# Editing a minibinder against an HPt domain-containing protein

The target is an HPt domain-containing protein from Gammaproteobacteria, and the sequence used may be just one domain of it.

Target sequence: MKTQICDPTILNLQILADIYGDESSETIVAALSGFYQAAKPYITALQQSFLEQDLSALSTVAHSLNGICGLTGVIRLATLCRQLEQAAKAKQKSVVSNLMAELTVHWPVLEKQLNFVLKQYGGADAEGIIC

Starting binder, 94 residues: MSEIEELLEELKDLIEGDDVRENFEEILDKFRELFKLIKEENETFTDGLVDFFNNAIDGLERRIKKIEDDEDEIQEFLRKFFYAVYDFIMALIQ

In silico complex, binder last:
Amino acid sequence: MKTQICDPTILNLQILADIYGDESSETIVAALSGFYQAAKPYITALQQSFLEQDLSALSTVAHSLNGICGLTGVIRLATLCRQLEQAAKAKQKSVVSNLMAELTVHWPVLEKQLNFVLKQYGGADAEGIIC
Amino acid sequence: MSEIEELLEELKDLIEGDDVRENFEEILDKFRELFKLIKEENETFTDGLVDFFNNAIDGLERRIKKIEDDEDEIQEFLRKFFYAVYDFIMALIQ
């Protein structure tokens, strides 16, 4: 049921529309496509930093990804990034591991919501890229 | 103080000042200059990030041009964008 409705804790389109100045399909597609292109390398870097147990790098990447999230309305991902940054700075390895597990589950859910919104707004090319 | 930090301080002064509508074009130009400079100095600041932030600036421009009478609303949008950018950049350059 909620999977067919945009969940604002995953992706808040009102926050995005407020930042980018309109609710037109062209603006929404550009913003979400830009977010995905910018965020995806940071997700990869987070996963790699965790695999290497480099908590300093993980904290820096999480901080940067949180900044990108603030410009997009991806509230749950932003919360995870903030928590990851704090746990990594505190060197709380088990907390970082749990948060990375949550992020690994959440990221495909966010990708699915992005694809759903982009498809609704006429982003057929983005549909093929996101997956 | 680096050129990046100087631009950030100049942007902060313009955005927190009293004349954001009059200074709007200068503010946008300084943001674009900032992202160009960061990319030149930081290999981790990719073309994708430049595009992302420039697209965000273009959106701010469109929104603010629709806000004809509310300078406080313009200033609040610019503040939100500036401090998100500031936090990101300071983490990048340490």
């Amino acid at each position: 049921m909620k999977t067919q409705i945009c969940d604002p804790t995953i992706l808040n389109l009102q926050i995005l529309a407020d930042i980018y100045g309109d609710e037109s399909s062209e603006t929404i597609v550009a913003a979400l496509s830009g977010f995905y292109q910018a965020a995806k390398p940071y997700i990869t870097a987070l996963q790699q930093s965790f695999l290497e147990q480099d908590l300093s790098a993980l904290s820096t990447v999480a901080h940067s990804l949180n900044g990108i999230c603030g410009l997009t309305g991806v509230i749950r991902l932003a919360t995870l990034c903030r928590q990851l940054e704090q746990a990594a700075k505190a060197k709380q390895k088990s907390v970082v591991s749990n948060l990375m597990a949550e992020l690994t589950v959440h990221w495909p859910v966010l990708e699915k919501q992005l694809n759903f919104v982009l498809k609704q707004y006429g982003g057929a090319d983005a549909e093929g890229i996101i997956c | 103080m680096s050129e990046i930090e100087e631009l950030l301080e100049e942007l902060k002064d313009l955005i927190e000042g009293d004349d954001v509508r009059e200074n709007f074009e200068e503010i946008l130009d300084k943001f674009r200059e900032l992202f160009k400079l960061i990319k030149e100095e930081n290999e981790t600041f990719t073309d994708g990030l430049v595009d992302f932030f420039n697209n965000a600036i273009d959106g701010l421009e469109r929104r603010i041009k629709k806000i004809e009478d509310d300078e406080d609303e313009i200033q609040e949008f610019l503040r939100k964008f500036f401090y998100a950018v500031y936090d990101f950049i300071m983490a990048l350059i340490q």

The target site is mostly helical. It includes Asp18, Ile19 and Tyr20, the loop residues Gly21 and Asp22, a stretch from Thr27 to Tyr42, and another from His63 to Thr72.

All structures and changes in binding described here come from prediction, not experiment. Each candidate is compared with the baseline, the best design so far. The first baseline is the starting binder, which cannot be placed on the target with confidence.

## 1. Leu49→Ile and Arg63→Met

Together, Leu49→Ile and Arg63→Met are expected to hurt binding. These edits in binder helix 3 move a side-chain branch closer to the backbone and remove a positive charge. The pose remains uncertain, so contacts cannot explain the result, and neither edit can be singled out.

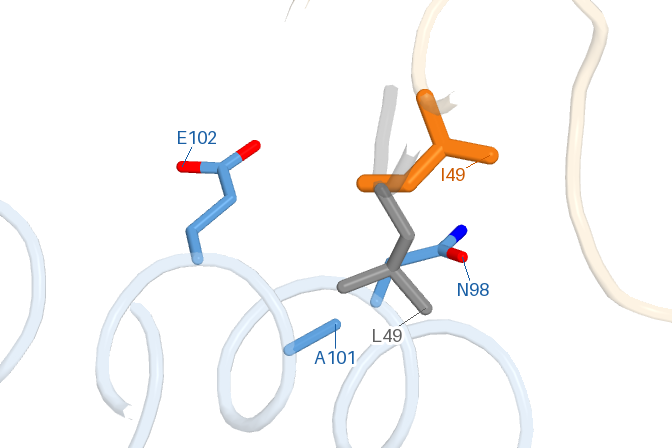
Leu49→Ile near target Asn98, Ala101 and Glu102, with the old binder laid onto the new pose, the old side chain gray, the new one orange and target residues blue. Only one of the repeated predictions is pictured each time, with dashes for its possible hydrogen bonds; the text goes by what most predictions agree on, which may be fewer bonds.

## 2. Leu49→Asp

Leu49→Asp is predicted to diminish binding. Aspartate is charged and favors helices less than leucine does, which may matter in helix 3. Neither version has a reliable pose against which to check that idea.

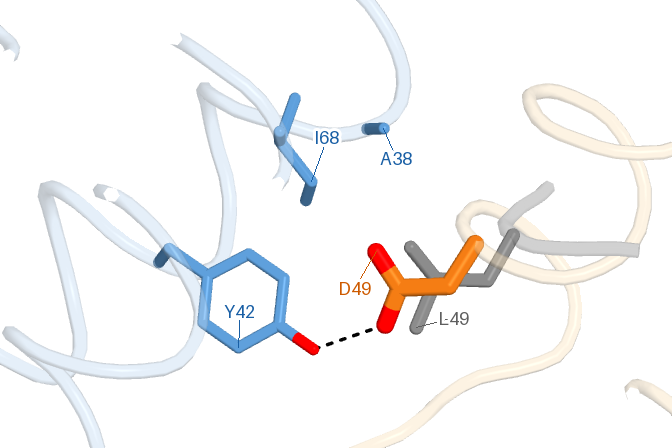
Leu49→Asp with target Ala38, Tyr42 and Ile68.

## 3. Leu60→Met

The edit Leu60→Met is expected to hurt. It keeps this helix 3 position hydrophobic while making the side chain more flexible. The binder's placement is still unresolved, leaving no contacts to interpret.

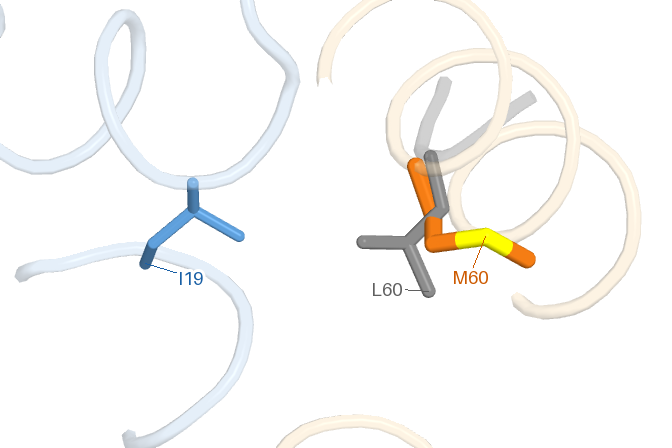
Leu60→Met beside target Ile19.

## 4. Leu49→Tyr

With Leu49→Tyr, predicted binding diminishes. An aromatic ring joins the branched and acidic replacements in failing to improve on leucine or settle the pose. The starting binder remains the baseline.

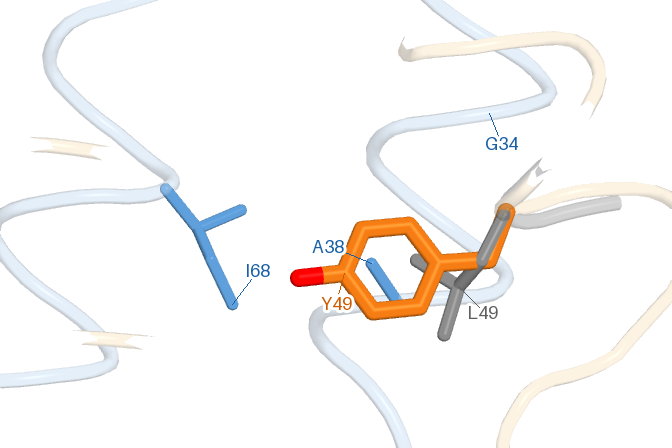
Leu49→Tyr near target Gly34, Ala38 and Ile68, with the old binder laid onto the new pose.

## 5. Phe52→Glu

Phe52→Glu, in helix 3, is expected to hurt binding. Trading a ring for a carboxylate removes hydrophobic surface that could be buried. That explanation is tentative, since both poses are uncertain.

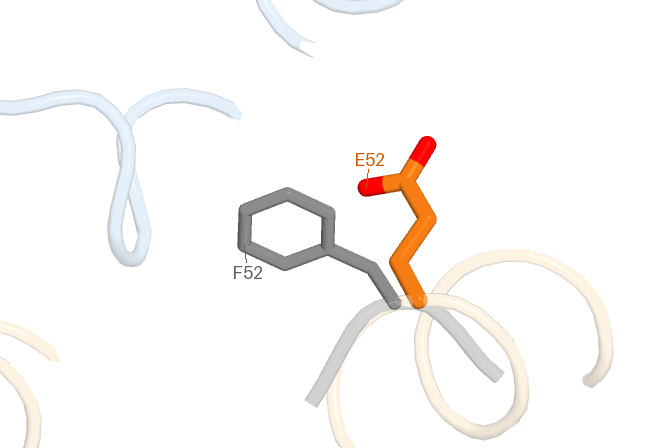
Phe52→Glu with the old binder laid onto the new pose and no target residue close enough to draw.

## 6. Gly59→Tyr

Gly59→Tyr is predicted to diminish binding. It puts a bulky ring where helix 3 had no side chain. Crowding is possible, but there is no dependable pose to show it.

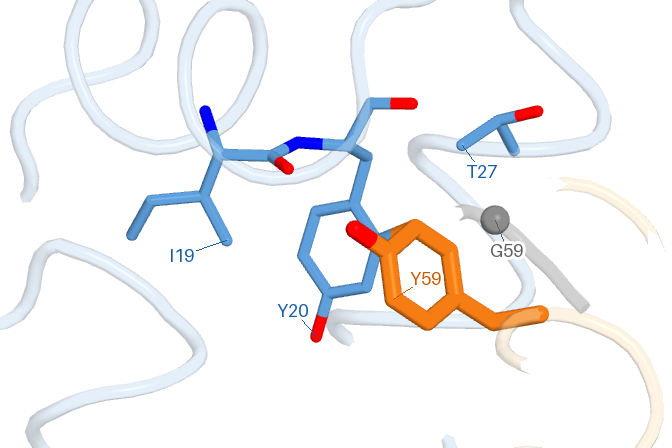
Gly59→Tyr with target Ile19, Tyr20 and Thr27.

## 7. Ala84→Asp

Ala84→Asp, in helix 4, is predicted to boost binding greatly. The binder now adopts a credible pose, yet Asp84 makes no consistent contact with the target, so its own contacts do not explain the gain. The charge may favor one orientation of the helix over its alternatives. This candidate becomes the baseline.

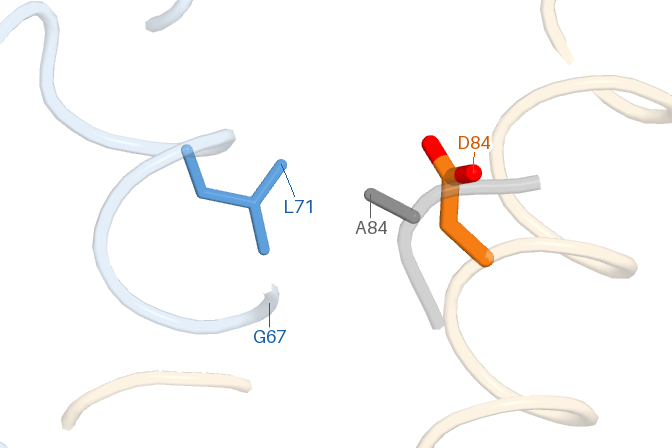
Ala84→Asp near target Gly67 and Leu71.

## 8. Ala56→Leu

Ala56→Leu is expected to help. From helix 3, alanine only grazes target Tyr20 and Leu71, whereas leucine rests against both. Binder Phe52 also gains contact with target Thr72, and binder Asp84 with target Leu71. The larger nonpolar side chain probably fills a gap between the target's ring and its leucine. Leu56 joins Asp84 in the baseline.

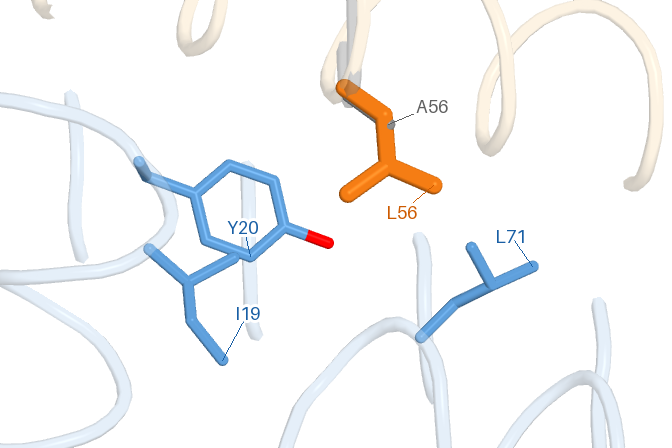
Ala56→Leu with target Ile19, Tyr20 and Leu71.

## 9. Phe88→Val

Phe88→Val is predicted to diminish binding. The helix 4 phenylalanine lies against target Ser64 and Ile68, while valine meets Gly67 and Leu71 instead. Binder Phe81 and Asp84 lose target Leu71, and binder Asp87 loses its hydrogen bond to target His63.

New contacts do not compensate: binder Arg63 hydrogen-bonds to the target Ile19 backbone, the binder Ala91 backbone bonds to target Ser64, and binder Leu92 meets target Tyr42. The ring's shape may be what keeps helix 4 seated, and Phe88 stays.

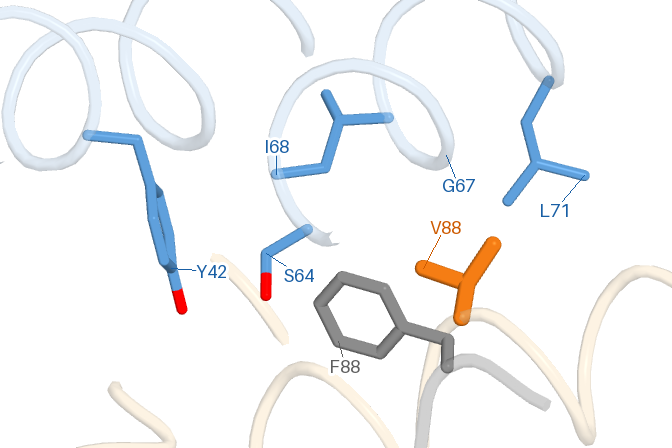
Phe88→Val among target Tyr42, Ser64, Gly67, Ile68 and Leu71.

## 10. Asn55→Val

Asn55→Val is expected to hurt considerably. In the baseline, this helix 3 asparagine hydrogen-bonds to the backbone of target Ala30. Valine's side chain cannot do so, and the whole pose becomes uncertain. The polar link may help position the helix.

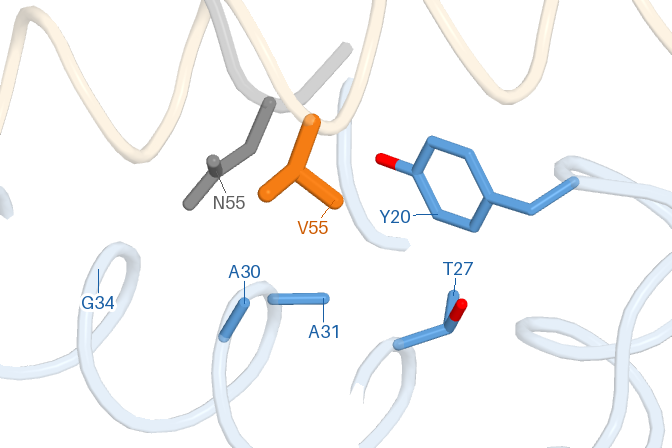
Asn55→Val near target Tyr20, Thr27, Ala30, Ala31 and Gly34.

## 11. Glu40→Thr

Glu40→Thr leaves predicted binding essentially unchanged. Neither side chain at this helix 2 position engages the target consistently, which probably explains the indifference. The baseline keeps glutamate.

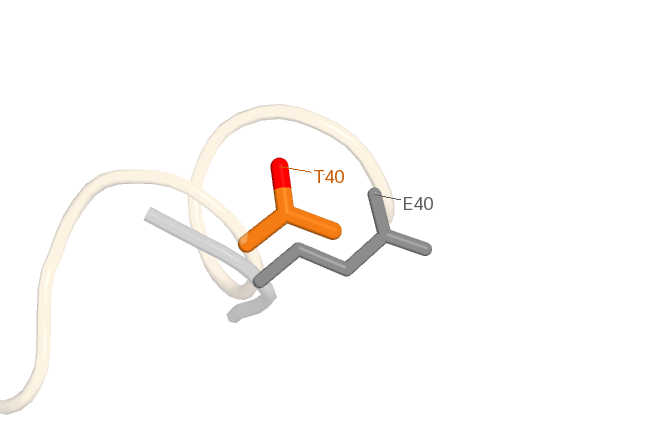
Glu40→Thr, with no target residue close enough to draw.

## 12. Asn55→Met

Asn55→Met is predicted to diminish binding sharply. Methionine nestles against target Ala30 and Ala31 but gives up the hydrogen bond to the Ala30 backbone. Binder Arg62 also loses contact with target Gly21, and the bond from binder Asp87 to target His63 disappears. Taken with the valine result, this suggests that nonpolar contact is a poor substitute for asparagine's amide.

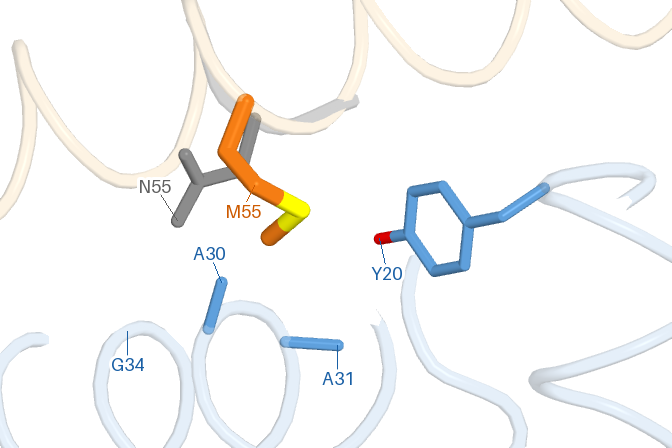
Asn55→Met with target Tyr20, Ala30, Ala31 and Gly34.

## 13. Arg63→Gly

A large drop in binding is predicted for Arg63→Gly. The helix 3 arginine lies along target Ile19 and Gly21, while glycine offers only a backbone-to-backbone hydrogen bond with target Tyr20. Neighboring binder Arg62 loses its hydrogen bond to the Tyr20 backbone, its contact with Gly21 and its salt bridge to Asp22.

Binder Lys66 takes over the salt bridge, and binder Phe77 and Val85 reach target Ile19 and Leu71, respectively, but these gains fall short. Arg63 appears to support its neighbor's grip on the loop, and glycine may also loosen the helix.

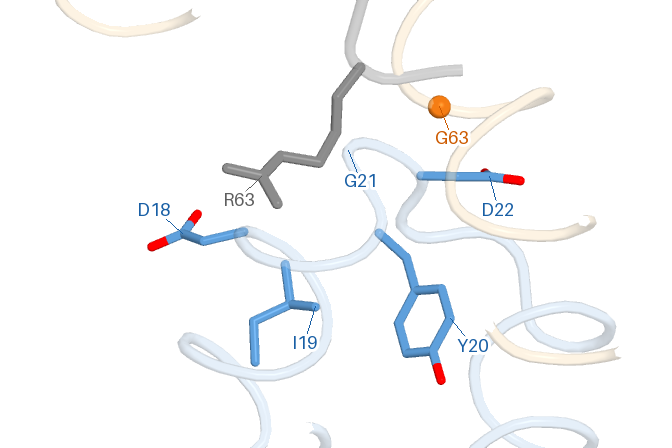
Arg63→Gly beside target Asp18, Ile19, Tyr20, Gly21 and Asp22.

## 14. Phe81→Met and Leu92→Ser

Combining Phe81→Met with Leu92→Ser, both in helix 4, is expected to hurt. Phe81 leans on target Leu71, but methionine finds no lasting contact. Ser92 exchanges leucine's faint touch on target Tyr42 for a hydrogen bond to target Ser64. Meanwhile, binder Phe52 loses target Thr72 and binder Phe53 loses target Leu71. Thinner packing around Leu71 may outweigh the new bond, though the edits' effects cannot be separated.

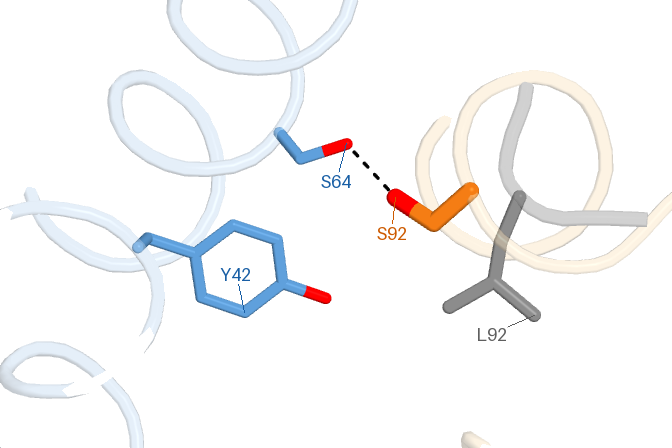
Leu92→Ser with target Tyr42 and Ser64.

## 15. Leu49→Met and Ala91→Ile

The pair Leu49→Met and Ala91→Ile is predicted to diminish binding substantially. In the baseline, Leu49 in helix 3 contacts target Ala38, and Ala91 in helix 4 sits against target His63. After the edits, the binder cannot be placed reliably. Isoleucine may crowd the histidine, or methionine may fit less well than leucine, and either or both could be responsible.

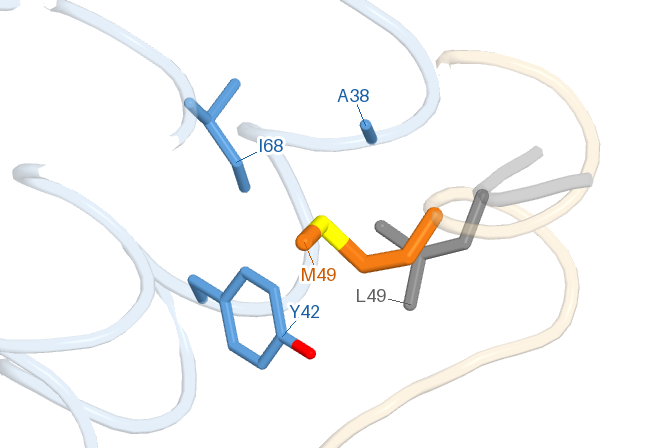
Leu49→Met near target Ala38, Tyr42 and Ile68.

## 16. Gly48→Ala and Glu76→Ser

Gly48→Ala together with Glu76→Ser is expected to help. Gly48 in helix 3 only brushes target Gly34, Gln37 and Ala38, whereas alanine settles against Gln37. Position 76 in helix 4 has no persistent target contact as either residue.

The added methyl group plausibly improves the fit and steadies the helix, but neither edit is tested alone, so the credit belongs to the pair. Both enter the baseline.

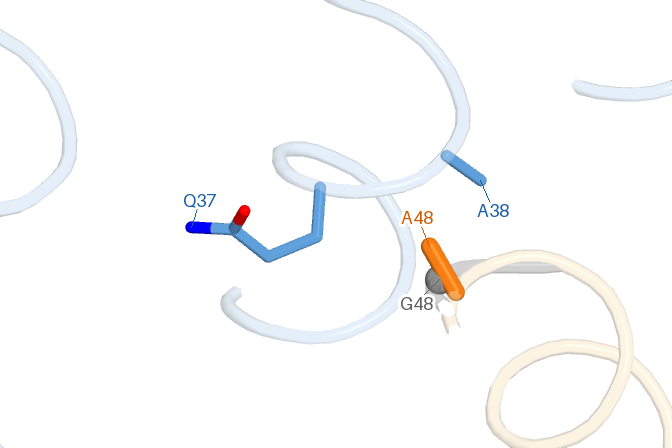
Gly48→Ala beside target Gln37 and Ala38.

## 17. Arg62→Ile and Phe88→Tyr

Arg62→Ile with Phe88→Tyr is expected to hurt markedly. Isoleucine in helix 3 cannot reproduce arginine's salt bridge to target Asp22 or its hydrogen bond to the Tyr20 backbone. Tyrosine in helix 4 adds a hydroxyl to the ring that lies against target Ser64 and Ile68. The pose becomes unreliable, and the loss cannot be assigned to either edit alone.

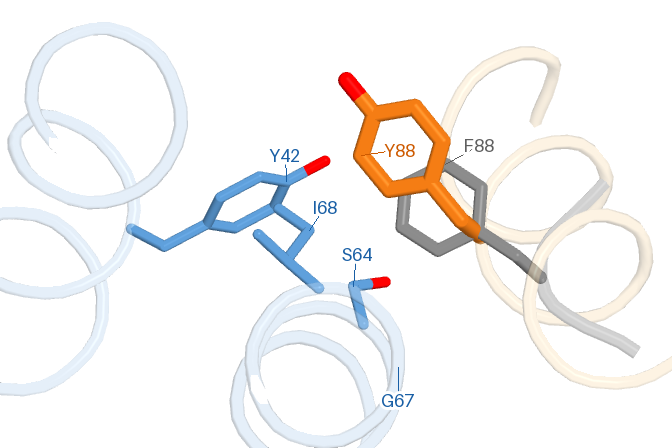
Phe88→Tyr among target Tyr42, Ser64, Gly67 and Ile68.

## The resulting design

The best design overall is candidate 16, carrying Gly48→Ala, Ala56→Leu, Glu76→Ser and Ala84→Asp. It is predicted to bind far better than the starting binder, through a confidently modelled interface on helices 3 and 4.

Final sequence: MSEIEELLEELKDLIEGDDVRENFEEILDKFRELFKLIKEENETFTDALVDFFNNLIDGLERRIKKIEDDEDEIQSFLRKFFYDVYDFIMALIQ

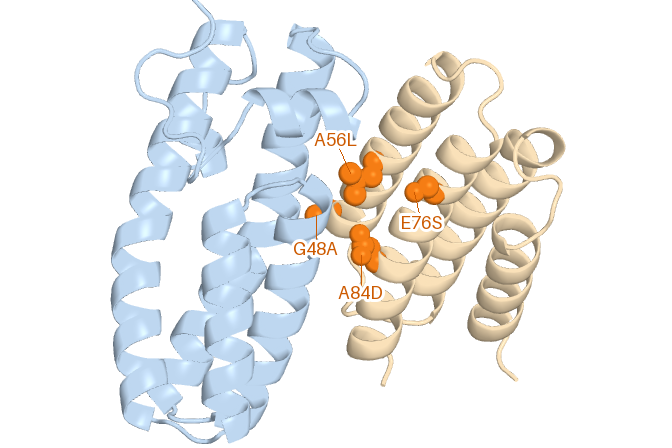
The final complex, with the target pale blue, the binder pale orange and side chains that differ from the start as orange spheres.

## What the target wants from a binder

The predictions favor hydrophobic packing around target Leu71, supplied by binder Phe52, Phe53, Leu56 and Phe81. Phe52 also reaches target Phe35, Ala38, Ile68 and Thr72, while Leu56 spans the gap to target Tyr20. Binder Phe88 covers target Ser64 and Ile68. Aspartate is strongly preferred to alanine at binder position 84, although its eventual contact with Leu71 does not explain why.

At the target loop, they favor long, basic side chains. Binder Arg62 pairs with Asp22 and bonds to the Tyr20 backbone. Binder Arg63 lies along Ile19 and Gly21 and bonds to the Asp18 backbone, while binder Lys66 bonds to the Gly21 backbone.

Elsewhere, binder Asp87 hydrogen-bonds to target His63, and small alanines at binder positions 48 and 91 fit against target Gln37 and His63, respectively. Asparagine is favored at position 55, even though its bond to target Ala30 is not among the final model's contacts.

The predictions argue against nonpolar replacements for Asn55, stripping the side chain from Arg63 and shrinking Phe88. With less certainty about the cause, they also discourage replacing Leu49, Phe52, Gly59 or Leu60. New contacts are best avoided when they come at the expense of the packing around Leu71 or the polar links to the target's loop and His63.